Researcher: The target is a bacterial archease domain-containing protein: MGHEIIDELSRADIAFRVRGRDLEDLFRAGAQALISIMLHDPGDIRPSISIAFECRAPDPELLYFDFLQEFIFYKDSERLLLLPERIDIAGSAEGYRLACAAKGEKIDQGRHLFIVDIKAITMHHLSVVKEKGTWSATVVVDV

The starting design is a 64-residue minibinder: GLSVDERRKIFMLPNRLEDLAYLAREVKKAFETYLKSGSEKDFERFEKLESMYNALAEAIKESQ

Predicted complex (target, then binder):
Amino acid sequence: MGHEIIDELSRADIAFRVRGRDLEDLFRAGAQALISIMLHDPGDIRPSISIAFECRAPDPELLYFDFLQEFIFYKDSERLLLLPERIDIAGSAEGYRLACAAKGEKIDQGRHLFIVDIKAITMHHLSVVKEKGTWSATVVVDV
Amino acid sequence: GLSVDERRKIFMLPNRLEDLAYLAREVKKAFETYLKSGSEKDFERFEKLESMYNALAEAIKESQ
């Protein structure tokens, strides 16, 4: 075969799993995974711009979905690549709430080399479970 | 211009509507599976999906 077919040249969904010791650790790993999927070198994001946002949801799956979607939103709407710096999650009888302080920078075409662009977080295979003291999350993203 | 929250709502709505349609199909499939099996596990799966559907539907309604 003279050529290799590259997954990002065909429309394909990407599924990924992350793990964490608590929900904050798990959610951080999820956001870091988004960046690692999109960029050749995730370490090229400089923490020059600060953004804060909040999410509320009745369960951890919908909270994870909304949390991850914020990063795609800022990328597309503000051309801003973010990584979470601080995540605080609280659960109560009324559901879950999350506050995130994130840092990053505007997309720099000379430094930020995209492997693939994630268009959206989806509900497909969306799961957040705790088994034997470890949190695990799965989700499918649309590229 | 639009505020960040307004831009977020506009950005999120098409994806949320697509996901709501997906969950509606999964809820129907999960209920039909339960009716055939009668198992507690299948009923719990149906209840989880229905809960997610209802929560997403409510979030969409509140954002408008």

Where do they meet?

Modeller: The binder's two helices lie against a target helix bearing acidic Glu61, Asp66 and Glu70 and aromatic Phe73, with Glu78 nearby. They also reach target loops around Pro58 and Met123. All structures and changes in binding here are predictions, not measurements.

Researcher: What does valine in place of the binder's Ala59 do?

Modeller: The calculation is indifferent, so the starting design remains the running best. Neither side chain makes steady contact with the target from this spot on the second helix.

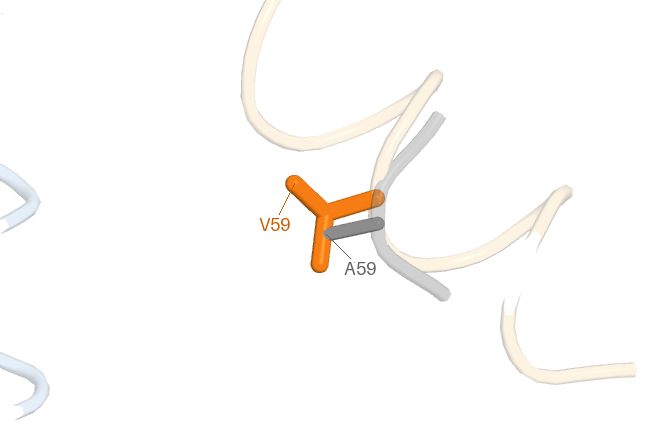
Valine in place of Ala59, with no target residue near enough to draw; close-ups show old side chains gray, new ones orange and target residues blue. Dashes in these pictures mark polar contacts in a single prediction; the text follows the consensus of the predictions, so the two can differ.

Researcher: And glutamate in place of Lys36, with serine in place of Met52?

Modeller: Neither favored nor disfavored, and not kept. Position 36, on the first helix, stays clear of the target. Met52, on the second, only grazes the target's Asp59, Leu62, Met123 and Leu126, and serine still brushes the first two. Methionine apparently contributes little.

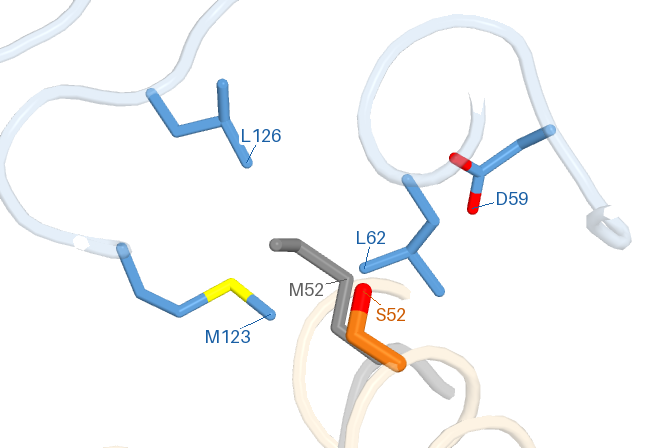
Serine in place of Met52, with target Asp59, Leu62, Met123 and Leu126.

Researcher: What about phenylalanine in place of both Asp19 and Tyr22?

Modeller: The calculation strongly disfavors that mutant. From the first helix, Asp19 hydrogen-bonds to the backbone of target Met123, while Tyr22 rests against Met123 and His124. Phenylalanine removes both polar groups, but the mutant has no reliable pose, and the blame cannot be divided.

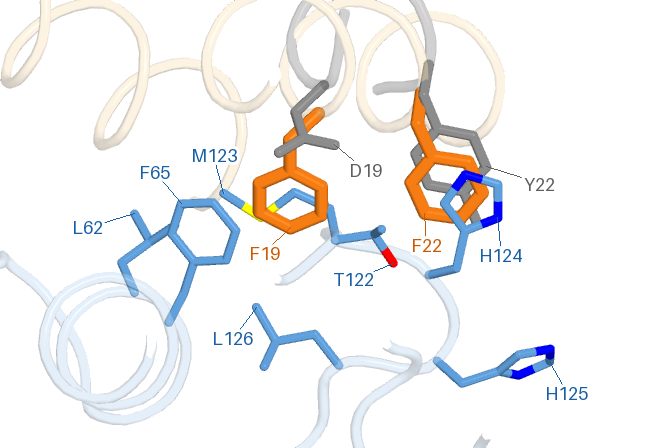
Phenylalanine in place of Asp19 and Tyr22, overlaid on the earlier pose near target Thr122, Met123 and His124.

Researcher: Glutamate in place of Asp19, alone?

Modeller: It is disfavored. Glutamate keeps the charge and adds a carbon, which might disturb the hydrogen bond to target Met123 in this design. Its placement is too uncertain to tell.

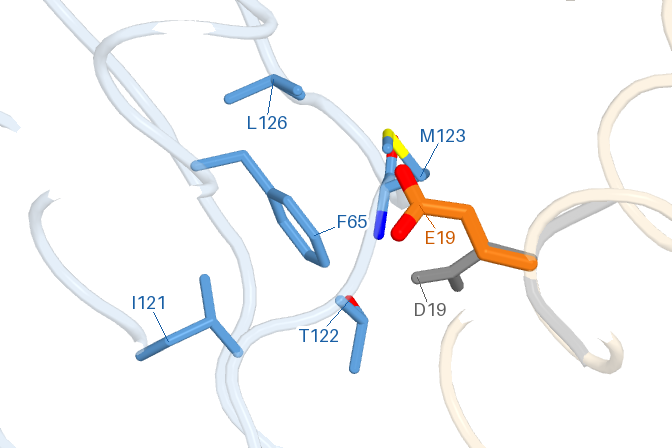
Glutamate in place of Asp19, overlaid on the earlier pose near target Phe65, Thr122 and Met123.

Researcher: Phenylalanine in place of Lys48, with leucine in place of Ala55?

Modeller: This second-helix pair is disfavored by the calculation. Lys48 forms a salt bridge with target Glu61, and Ala55 sits against target Pro58. No dependable pose emerges; lost charge or added bulk could be responsible.

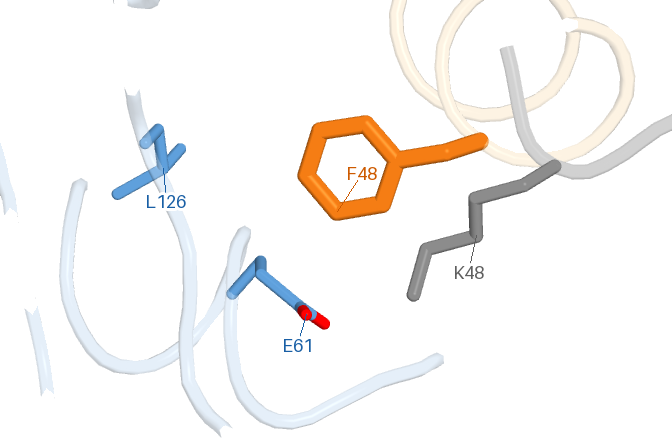
Phenylalanine in place of Lys48, overlaid on the earlier pose near target Glu61 and Leu126.

Researcher: How does glutamate in place of Arg7 fare?

Modeller: It is heavily disfavored. Arg7, early in the first helix, lies against the target's Phe73 and pairs with its Glu78. The mutant cannot be placed confidently, but reversing the charge beside that acid probably turns attraction into repulsion.

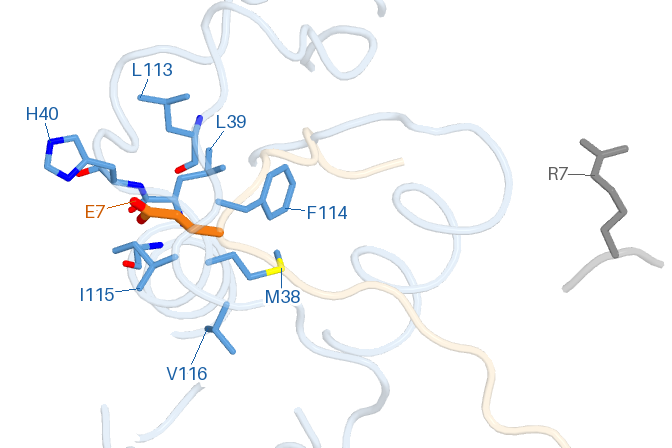
Glutamate in place of Arg7, overlaid on the earlier pose, with target residues including Met38, Leu39, His40 and Phe114.

Researcher: Histidine in place of Tyr22?

Modeller: The calculation disfavors it. A smaller, more polar ring may cover the target's Met123 and His124 less well, though the mutant's position is uncertain.

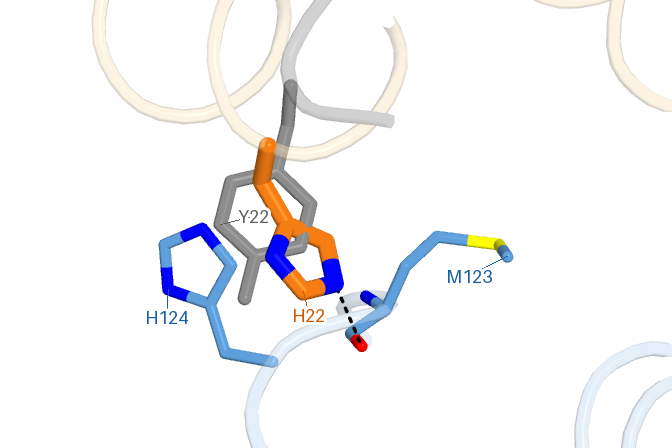
Histidine in place of Tyr22, with target Met123 and His124.

Researcher: Threonine in place of Lys48?

Modeller: That replacement is disfavored, so the starting design still leads. There is no trustworthy pose, but short, neutral threonine cannot form a salt bridge with target Glu61. With only this position changed, the result suggests lysine's reach and charge matter.

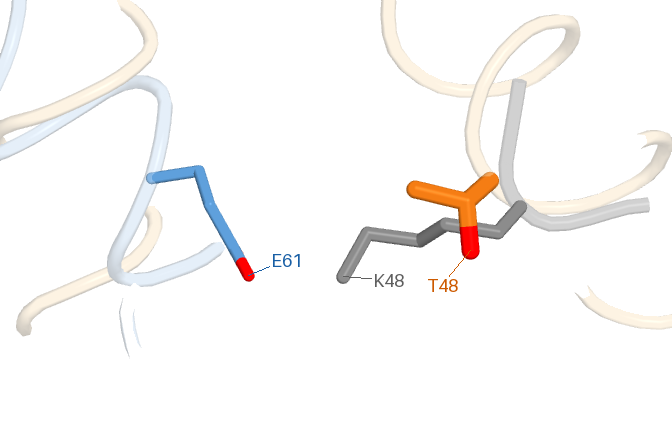
Threonine in place of Lys48, overlaid on the earlier pose near target Glu61.

Researcher: Glutamine in place of Met52?

Modeller: The calculation strongly favors it, and this mutant becomes the running best. Where methionine merely grazes the surface, glutamine lies against the target's Asp59 and hydrogen-bonds to it and Glu61. This acidic patch seems to suit a donor with enough reach, which methionine lacks and serine is probably too short to supply.

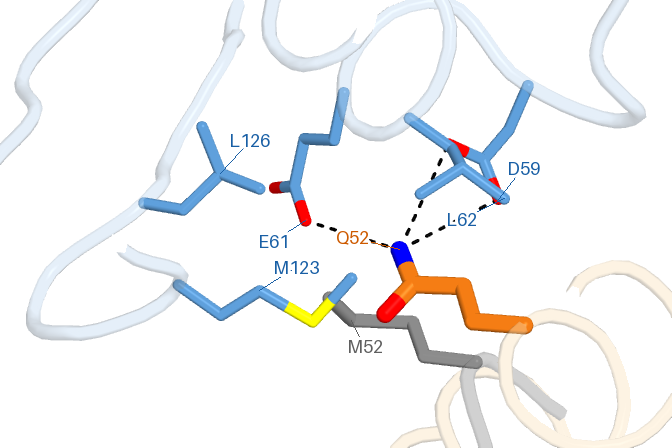
Glutamine in place of Met52, with target Asp59, Glu61, Leu62, Met123 and Leu126.

Researcher: With Gln52 present, what does glutamate in place of Asp19 do?

Modeller: Here it is favored, and joins the running best. In this design aspartate only packs against the target's Phe65 and Met123. Glutamate also reaches Thr122 and hydrogen-bonds to the Met123 backbone. Elsewhere, binder Met12 meets target Glu70, and binder Asn15 bonds to the target's Ile121 backbone. The same replacement is disfavored without Gln52, so perhaps glutamine seats the binder where extra length helps.

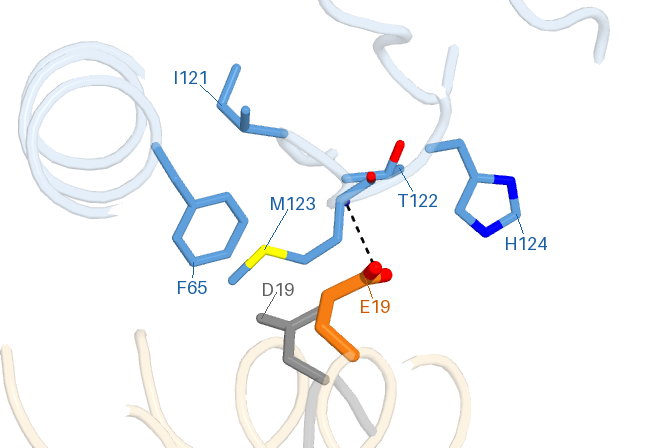
Glutamate in place of Asp19, with target Phe65, Ile121, Thr122 and Met123.

Researcher: Isoleucine in place of Lys29?

Modeller: Predicted binding is about unchanged, and lysine stays. Neither residue engages the target from this part of the first helix.

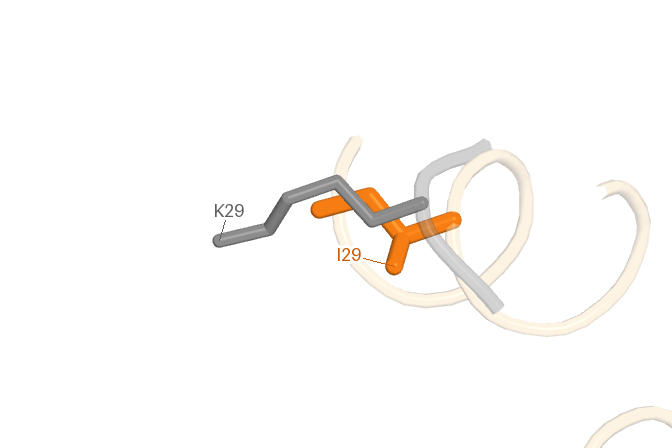
Isoleucine in place of Lys29, with no target residue near enough to draw.

Researcher: Histidine in place of Met12?

Modeller: That is strongly disfavored by the calculation. Met12, on the first helix, lies against the target's Gln69 and Glu70, whereas histidine holds no steady contact. The binder shifts, its Arg16 losing a salt bridge to target Asp66 and its Leu23 leaving target Met123. A flexible, nonpolar chain probably fits here better than a rigid ring.

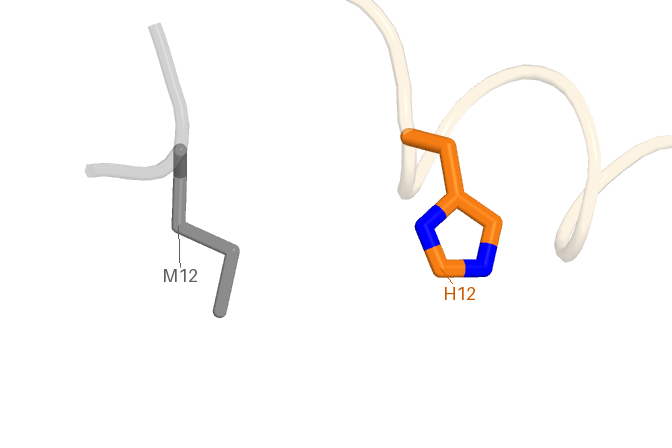
Histidine in place of Met12, with the old binder overlaid on the new pose and no target residue near enough to draw.

Researcher: Methionine in place of Glu19?

Modeller: The calculation has no real preference, so glutamate stays. Methionine keeps the packing against the target's Phe65, Thr122 and Met123 but drops the backbone hydrogen bond, and binder Arg16 loses target Asp66. This suggests length and packing matter more than charge at position 19 in this design.

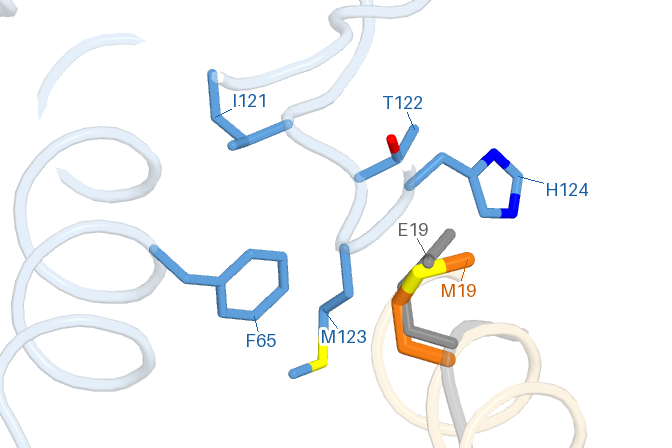
Methionine in place of Glu19, with target Phe65, Thr122 and Met123.

Researcher: Lysine in place of Pro14, together with valine in place of Ala59?

Modeller: The pair is favored, and both enter the running best. Valine now packs against target Pro58. Position 14 stays off the target, though removing proline may regularize the first helix. Along that helix, Val4, Arg7 and Phe11 gain contacts with the target's Glu78, Ser77 and Gln69, respectively, while contacts with its Tyr74, Asp76 and Ile121 fade. Valine alone makes no difference in the starting design, and lysine is untested alone, so neither can take the credit.

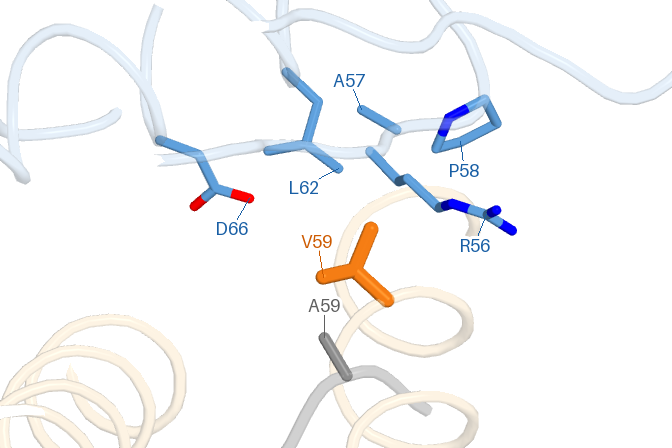
Valine in place of Ala59, with target Ala57, Pro58 and Leu62.

Researcher: Phenylalanine in place of Gln52?

Modeller: The calculation disfavors it, and glutamine stays. Gln52 now hydrogen-bonds to the target's Glu61 and Leu126 backbone. Phenylalanine only leans on Glu61, and binder Lys48 loses its salt bridge there. Binder Tyr22 and Leu56 gain packing against target Met123, which apparently cannot repay the polar losses.

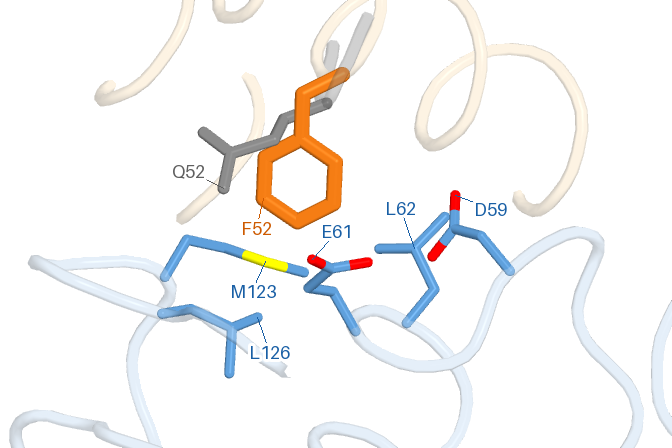
Phenylalanine in place of Gln52, with target Asp59, Glu61 and Leu126.

Researcher: Histidine in place of Val4, with glutamate in place of Lys48?

Modeller: This mutant is sharply disfavored. Val4 packs against the target's Phe73 and Glu78; histidine touches Phe73 and Tyr74 and hydrogen-bonds to Glu78. Binder Asn15 regains the target's Ile121 backbone, but binder Arg7 leaves Phe73, and Glu48 loses the link to target Glu61. Charge reversal is a plausible cause, given the threonine result, though histidine may share the blame.

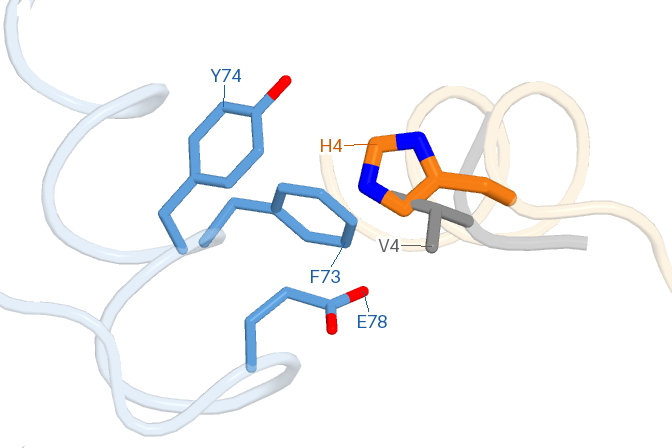
Histidine in place of Val4, with target Phe73, Tyr74 and Glu78.

Researcher: Which design comes out best overall?

Modeller: The one carrying Lys14, Glu19, Gln52 and Val59, which the calculation strongly favors over the start, with a confidently predicted interface: GLSVDERRKIFMLKNRLEELAYLAREVKKAFETYLKSGSEKDFERFEKLESQYNALAEVIKESQ

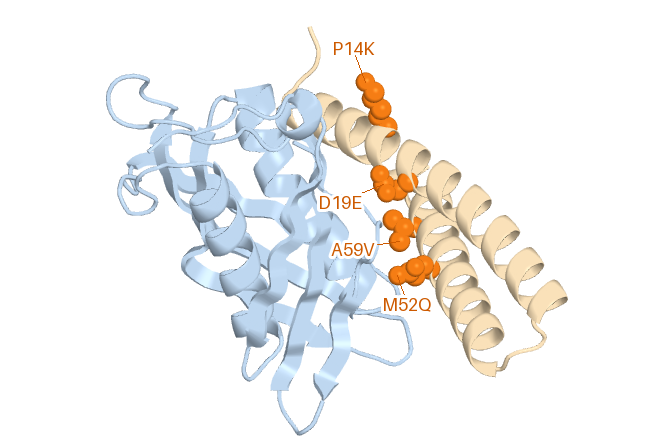
The final complex, target pale blue and binder pale orange, with side chains that differ from the start as orange spheres.

Researcher: What does this target want from a binder?

Modeller: The predictions favor positive side chains facing its acids: binder Arg7 at Glu78 and Lys48 at Glu61, with Arg8 and Arg16 also modelled pairing with Glu70 and Asp66. They favor a long, neutral hydrogen-bond donor at binder position 52 and, alongside that glutamine, a long, flexible residue at 19. Packing comes from binder Val4 and Phe11 on target Phe73, Met12 on Gln69, Tyr22 and Leu23 on the Met123 loop, and Ala55, Leu56 and Val59 around Leu62 and Pro58. They argue against reversing the charge at binder position 7, losing lysine at 48, histidine at 12 or 22, and phenylalanine at 52.